Biochemist: The target is a TfoX N-terminal domain-containing protein from Hyphomicrobiales, and the sequence shown may be only one domain of it. The binder is an 87-residue minibinder. Here are both chains.

Target: MDARQLEAFFAPVLPVRTHRMFGGIGIYDGDAMFALSIGDRVYLKTDDITRPLHAEAGGEPFRIRMRGVLRETSYWSFPDGALTDAGAFAGWIALAREASGRAAARKLRPRASPSPAHPR
Starting binder: SDAWERLFSIILRFFDDGAFDIFGSKEHRDEVIRELRELKEELERLLAELEERGEDEEEIEDLRLYIRMLESFIAELERVNEEEEQQ

A model of the two together, with the target as the first chain:
């Protein structure tokens, strides 16, 4: 899928920005990447909270193969049926945006002090 | 360190690390560009060595692919820099 096709793909839920990445296209809510397009598939950002939901629903992680070693990424497919059910489609995207937002918030935390005055 | 291991680490960092907000800070983008260029140069040197020996055609094709991916990503980061300067 190209950038125009991805913008149309997400348009029922939100406007997106796109940028080329390693072998694919990163999909952004503002400055936060929440999805990745590689080939003809779209993968959604997950974290420790949302990954089990993807796994239970039959989603699959995007894996990178390098010199015979497979490594899972935090990006997981839409579960079966989610692309044909508007509520499920919007729901999985919302979970991806939440995972992306948690990752972004973690990065913005001050490193200098986990003091009692700044609970982290 | 092994150029392949550096490439793998960088790719996983970009996908799994929250650092994918790199399009929001020029300072961070410039650091990433430098890192990708250094890696690209290492891979190009390895590719030249393999091509001279004429062995391991699959590894040669993989290196060519990853070098093109690095070039594409560097170009995209540079394009974002240009867009910000024109705003």
């Amino acid at each position: 899928m190209d950038a125009r096709q991805l913008e149309a793909f997400f348009a029922p839920v939100l406007p997106v920005r796109t940028h080329r990445m390693f072998g694919g296209i990163g999909i952004y809510d503002g400055d936060a990447m929440f999805a990745l397009s590689i080939g003809d598939r779209v993968y959604l950002k997950t974290d420790d909270i949302t990954r089990p939901l993807h796994a239970e629903a039959g989603g699959e992680p995007f894996r990178i193969r390098m010199r015979g070693v497979l490594r899972e990424t935090s990006y997981w497919s839409f579960p079966d049926g989610a692309l044909t059910d508007a509520g499920a489609f919007a729901g999985w995207i919302a979970l991806a945006r939440e995972a992306s937002g948690r990752a972004a918030a973690r990065k913005l935390r001050p490193r200098a002090s986990p003091s009692p005055a700044h609970p982290r | 360190s092994d150029a392949w291991e550096r490439l793998f680490s960088i790719i996983l960092r970009f996908f799994d690390d929250g650092a994918f907000d790199i399009f929001g800070s020029k300072e961070h983008r410039d650091e990433v560009i430098r890192e990708l260029r250094e890696l690209k140069e290492e891979l190009e040197r390895l590719l030249a060595e393999l091509e001279e020996r004429g062995e391991d055609e699959e590894e040669i094709e993989d290196l060519r692919l990853y070098i093109r991916m690095l070039e594409s990503f560097i170009a995209e980061l540079e394009r974002v820099n240009e867009e910000e300067e024109q705003q």

What does the site look like?

Structural biologist: It is mostly strand and loop. Target Phe22, Leu36, Ile64 and Met66 offer greasy surface, target Arg17, Arg65, Arg67, Arg71 and Lys107 bring positive charge, and target His19 and Ser74 can hydrogen-bond. The binder meets it with its first and third helices. Structures and outcomes here are all computed, so even a plausible binding effect remains a prediction. Each candidate modifies the best design so far and replaces it only if it ranks higher.

Biochemist: The first candidate pairs Phe8Arg with Phe20Asp, both on helix 1. What happens?

Structural biologist: The modelled interface improves, and both replacements carry forward. Phe8 lies against target Met66 and Arg71; Arg8 keeps both contacts, despite sitting near a like charge on Arg71. Phe20 only grazes target Tyr28, Asp31 and Met33, whereas Asp20 forms a salt bridge with target Lys107. Opposite charges probably help there, though the two replacements are not separated.

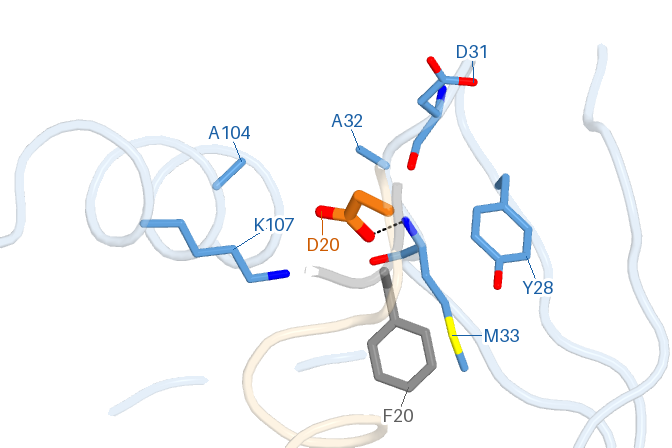
Phe20Asp, with the old side chain gray, the new one orange and target Tyr28, Asp31, Met33 and Lys107 blue; the old binder is laid onto the new pose. Here and below, any dashes link polar atoms that lie close in one sampled model; only those that persist from model to model count as bonds in the text.

Biochemist: Next come Phe23Glu on helix 1 and Leu70Glu on helix 3.

Structural biologist: The modelled interface deteriorates badly, so the best design so far stands. Phe23 rests on target His19 and Tyr28. Glu23 gains a salt bridge with target Arg17 and a hydrogen bond to His19, but also sits near the like charge of target Asp31. Leu70 covers target Phe22; Glu70 has no lasting contact. Losing that greasy contact is a likely cost, though the pair is tested only together.

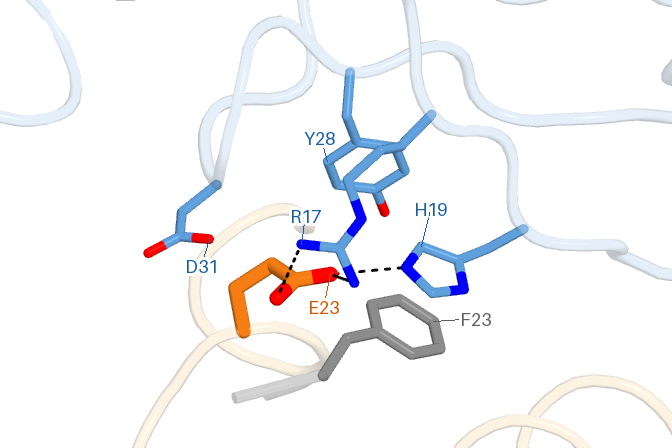
Phe23Glu beside target Arg17, His19, Tyr28 and Asp31.

Biochemist: What about Trp4Glu at the start of helix 1, with Arg79Gln on helix 3?

Structural biologist: Again a large deterioration, and nothing carries forward. Trp4 lies across target Met66 and Arg67, while Arg79 has no lasting contact. The model cannot place this candidate reliably, so its new contacts can't be read. The loss of a large aromatic surface at position 4 is a reasonable suspect.

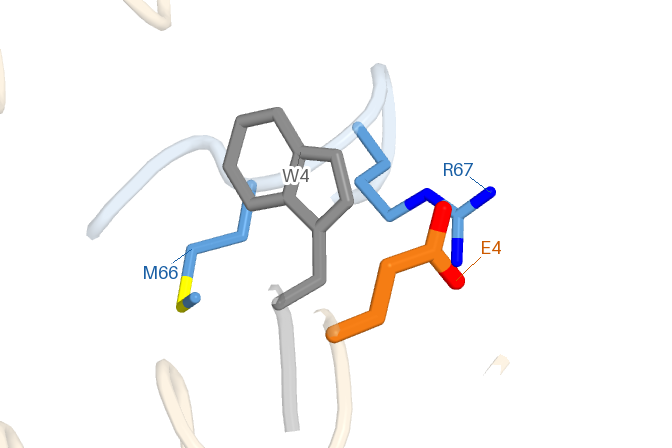
Trp4Glu near target Met66 and Arg67, with the variant laid onto the earlier design's pose.

Biochemist: And Trp4Glu combined with Phe15Ile, also on helix 1?

Structural biologist: The modelled interface deteriorates badly; the best design so far is unchanged. Here Glu4 is placed, still touching target Met66 and Arg67 and adding a salt bridge with Arg67. Phe15 sits among target Met21, Leu36, Ile64 and Tyr75; Ile15 keeps Ile64 and Tyr75 but loses Leu36 and its backbone hydrogen bond to Tyr75. The salt bridge evidently doesn't offset the losses, perhaps because both positions give up aromatic bulk.

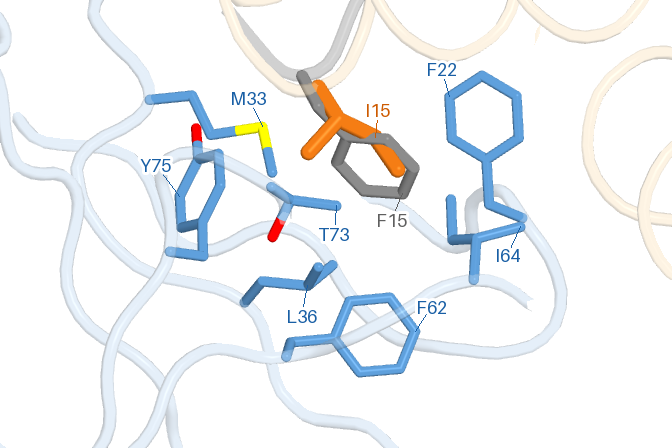
Phe15Ile among target Phe22, Leu36, Ile64, Thr73 and Tyr75.

Biochemist: Then Leu7Ile on helix 1 with Glu59Leu on helix 3. How does that fare?

Structural biologist: Much worse than the best design so far, which is kept. Leu7 lies on target Met66, and Ile7 merely grazes it. Glu59 has only a slight contact with target Arg67, and Leu59 has none that lasts. Binder Met69 also loses target Gly23. These changes look too small to explain so large a drop.

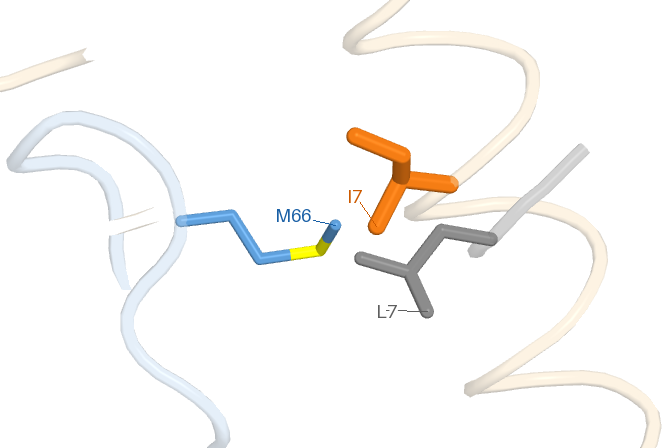
Leu7Ile beside target Met66.

Biochemist: Position 7 returns as Leu7Phe, joined by Phe23Tyr.

Structural biologist: The modelled interface improves, and both replacements are carried forward. Phe7 reaches target Phe22 and Ile64 as well as Met66. Tyr23 keeps target His19, gives up Tyr28, and its side chain hydrogen-bonds to the backbone of Arg20. A larger aromatic at 7 and an added hydroxyl at 23 both plausibly suit the site, but their shares are unknown.

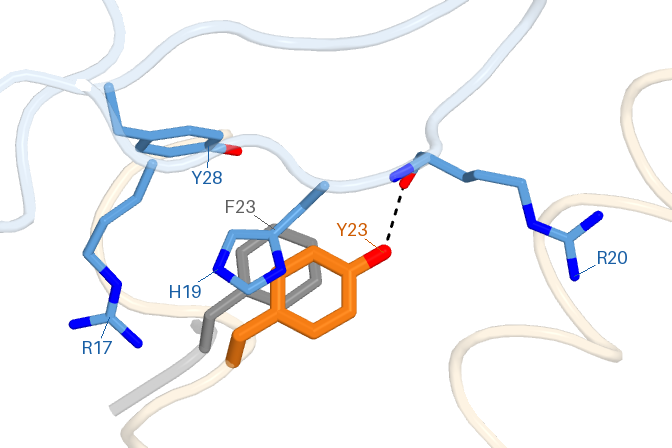
Phe23Tyr with target Arg17, His19, Arg20 and Tyr28.

Biochemist: Now Phe15Val with Glu58Gly on helix 3?

Structural biologist: A severe deterioration, so neither is kept. Phe15 touches target Leu36, Thr73 and Tyr75; Val15 loses Leu36. Glu58 has a salt bridge with target Arg65, and Gly58 leaves nothing there. Less bulk at 15 and a lost charge pair may both matter, and this candidate can't divide the blame.

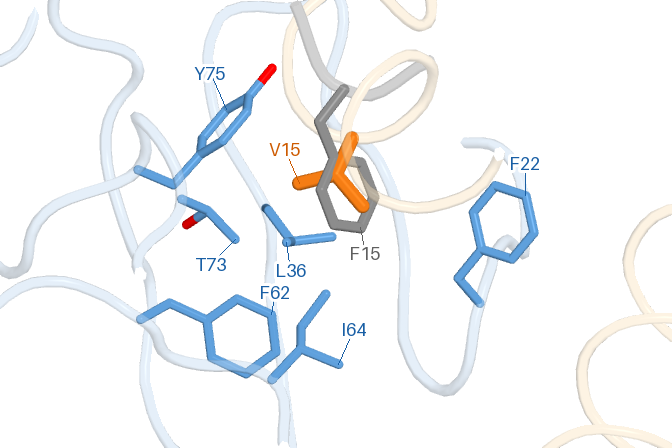
Phe15Val among target Phe22, Leu36, Ile64, Thr73 and Tyr75.

Biochemist: Phe15Ile is tried again, this time with Asp2Gln in the loop before helix 1.

Structural biologist: The modelled interface is far worse, and the best design so far stays. Ile15, like Val15, keeps target Thr73 and Tyr75 but not Leu36. Asp2 has a salt bridge with target Arg67 that uncharged Gln2 cannot form. Nearby, binder Trp4 also loses target Met66. Reduced bulk and lost charge are again plausible, inseparable causes.

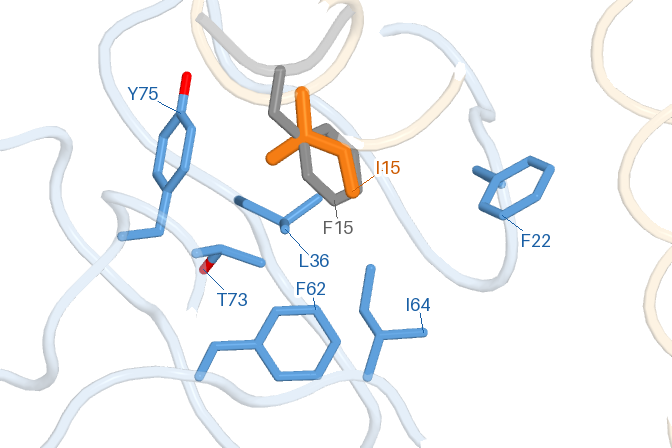
Phe15Ile, here tested with Asp2Gln, among target Phe22, Leu36, Phe62, Ile64, Thr73 and Tyr75.

Biochemist: What do Phe14Ile, on helix 1, and Ile60Gln, on helix 3, do?

Structural biologist: The modelled interface improves, and both join the best design so far. Phe14 touches target Met21, which Ile14 only grazes; position 60 has no lasting target contact either way. Elsewhere, binder Tyr23 now contacts target Arg17 and hydrogen-bonds to His19, while losing its bond to the backbone of Arg20. The contacts give no clear reason for the gain.

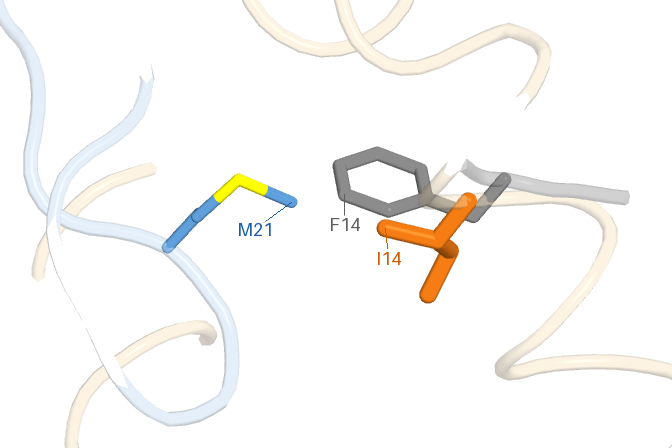
Phe14Ile beside target Met21.

Biochemist: Next, Ser1Trp in the leading loop and Asp16Gln on helix 1.

Structural biologist: The modelled interface deteriorates, though less drastically than in the earlier failures, and the best design so far remains. Residue 1 grazes target Arg67 both before and after. Asp16 hydrogen-bonds to target Ser74; Gln16 loses that bond but keeps its backbone bond to Lys45. Binder Phe15 also loses target Phe62 and Thr73. The missing Ser74 bond may contribute.

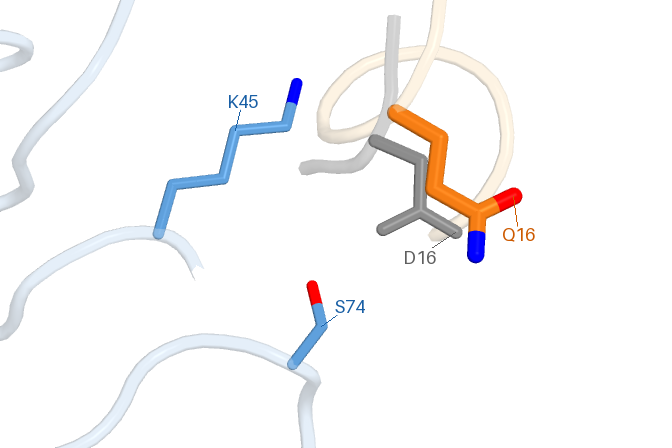
Asp16Gln near target Lys45 and Ser74.

Biochemist: Tyr23His and Phe73Gly, the latter on helix 3?

Structural biologist: A large deterioration; neither is adopted. Tyr23 hydrogen-bonds to target Arg17 and His19, and His23 keeps only the Arg17 bond. Phe73 covers target Met21 and Phe22, while Gly73, with no side chain to offer, just grazes Phe22. That lost aromatic cover is a likely factor, but the candidate doesn't isolate it.

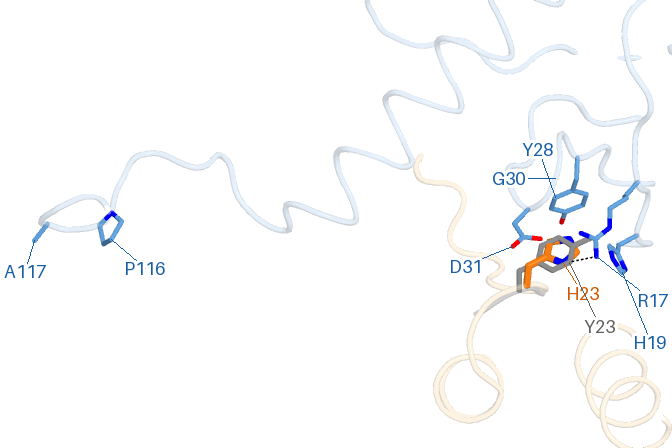
Tyr23His with target Arg17, His19, Tyr28 and Asp31.

Biochemist: And Tyr23Gln together with Trp4Glu?

Structural biologist: Far worse, and the best design so far is retained. The model gives no dependable placement, so only the old contacts can be discussed: Trp4 on target Met66 and Arg67, and Tyr23 with Arg17, His19, Tyr28 and Asp31. Both replacements remove an aromatic ring, which may be the common problem.

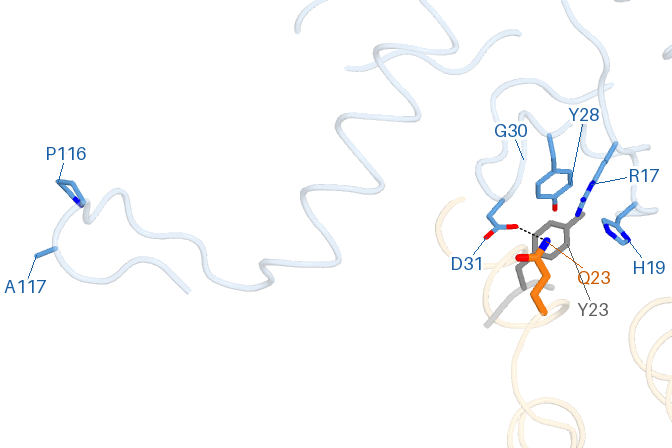
Tyr23Gln with target Arg17, His19, Tyr28 and Asp31.

Biochemist: Phe15Arg is paired with Ala75Val on helix 3.

Structural biologist: The modelled interface deteriorates badly, and the design is unchanged. Phe15 is surrounded by target Met21, Leu36, Phe62, Ile64, Thr73 and Tyr75, while Ala75 has no lasting contact. The new pose is unreliable, but a charged side chain is probably a poor match for that largely greasy pocket.

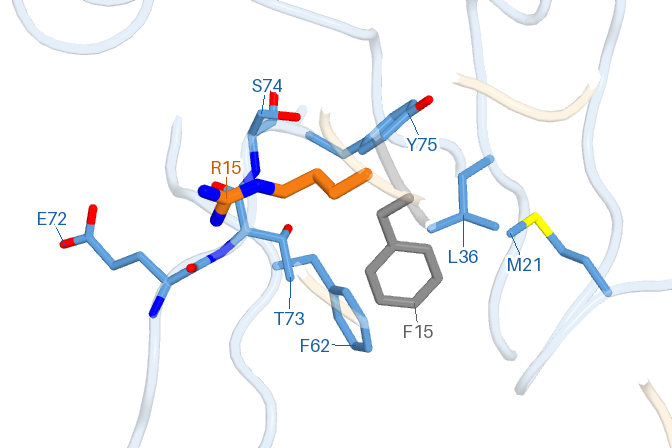
Phe15Arg near target Met21, Leu36, Phe62, Thr73 and Tyr75, with the variant laid onto the earlier design's pose.

Biochemist: Phe15Tyr keeps the ring. It comes with Phe7Ile.

Structural biologist: The modelled interface is still far worse, so neither is kept. Tyr15 retains most of the old contacts, and its side chain hydrogen-bonds to the backbone of target Phe22. Ile7, however, holds only target Met66, losing Phe22 and Ile64. The smaller residue at 7 may be costly, but the added hydroxyl at 15 can't be cleared.

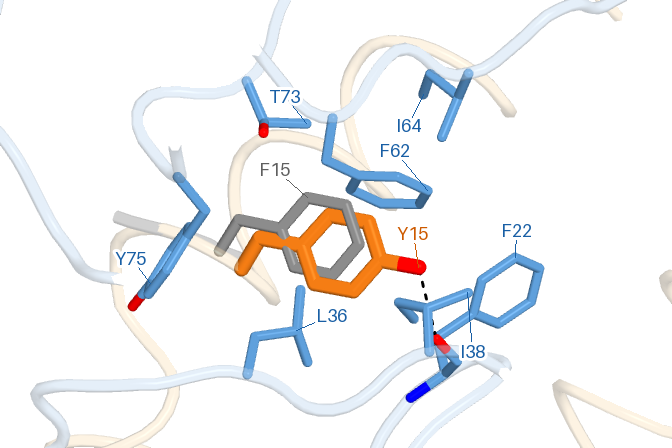
Phe15Tyr among target Phe22, Leu36, Phe62, Ile64, Thr73 and Tyr75.

Biochemist: On helix 3, Glu58Arg and Met69Ser?

Structural biologist: The modelled interface improves, and both are carried forward. Glu58 has a salt bridge with target Arg65; Arg58 still touches Arg65, now as a like charge. Met69 contacts target Phe22 and Gly23, and Ser69 keeps only Phe22. Binder Glu76 gains target His19, but the contacts don't explain the improvement.

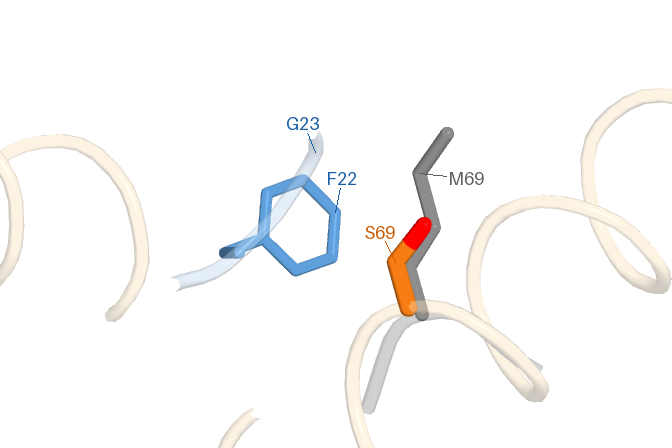
Met69Ser beside target Phe22 and Gly23.

Biochemist: Then Ile11Leu with Asp16Asn, both on helix 1.

Structural biologist: A large deterioration, and the best design so far stands. Leu11 keeps target Phe22 and adds Ile64. Asn16 gains hydrogen bonds to Ser74 and a backbone bond to Lys45, where Asp16 had only light contacts. Yet binder Phe15 loses Thr73 and its backbone bond to Tyr75. The local gains make the result hard to explain.

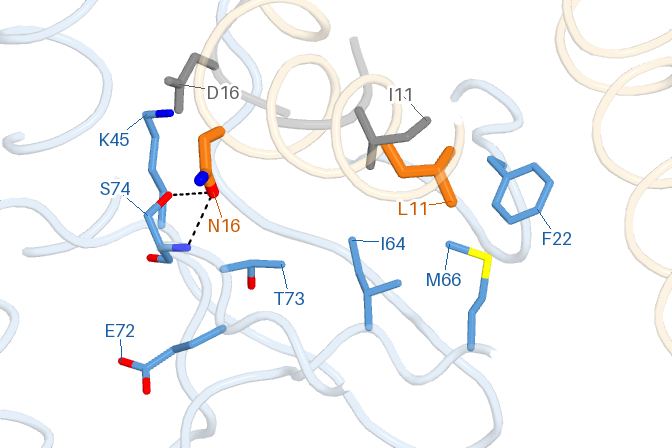
Ile11Leu and Asp16Asn with target Phe22, Lys45, Ile64, Thr73 and Ser74.

Biochemist: Which design finishes on top?

Structural biologist: The one holding Phe8Arg, Phe20Asp, Leu7Phe, Phe23Tyr, Phe14Ile, Ile60Gln, Glu58Arg and Met69Ser. Its modelled interface is far better than the starting design's.

Final binder: SDAWERFRSIILRIFDDGADDIYGSKEHRDEVIRELRELKEELERLLAELEERGEDEREQEDLRLYIRSLESFIAELERVNEEEEQQ

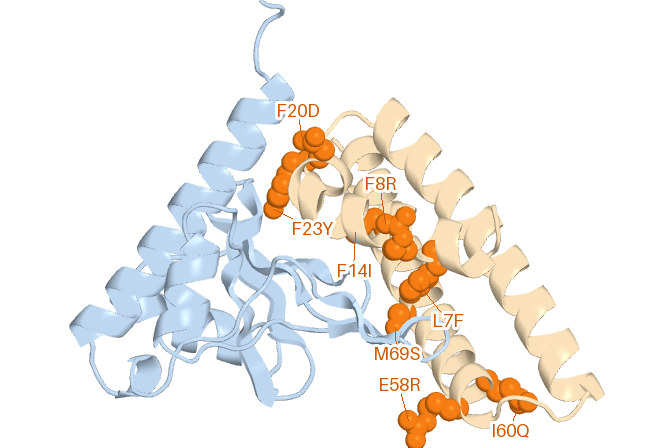
The whole final complex, with the target pale blue, the binder pale orange and the side chains that differ from the start shown as orange spheres.

Biochemist: So what does this target want from a binder?

Structural biologist: The predictions favor an aromatic ridge along helix 1. Position 15 carries much of it and favors Phe: every candidate with Ile, Val, Arg or Tyr there does far worse, though always alongside another replacement. Position 4 favors Trp over Glu, with the same caveat. Position 7 favors Phe, which reaches target Phe22, Ile64 and Met66; Ile appears only in failures.

At position 23, Tyr combines a ring with hydrogen bonding near target Arg17 and His19, and Glu, His and Gln all appear in much poorer candidates. Asp17 and Asp20 suit target Lys107, and Asp2 can pair with Arg67. Asp16 is best left alone, since Gln and Asn both accompany losses, for reasons still unclear.

On helix 3, keeping Leu70 and Phe73 against the greasy patch around target Phe22 looks prudent. Avoid shrinking or charging the central aromatics, and don't expect a new salt bridge to compensate. Charge matching isn't a complete guide either: Arg8 and Arg58 sit near target arginines in candidates that improve.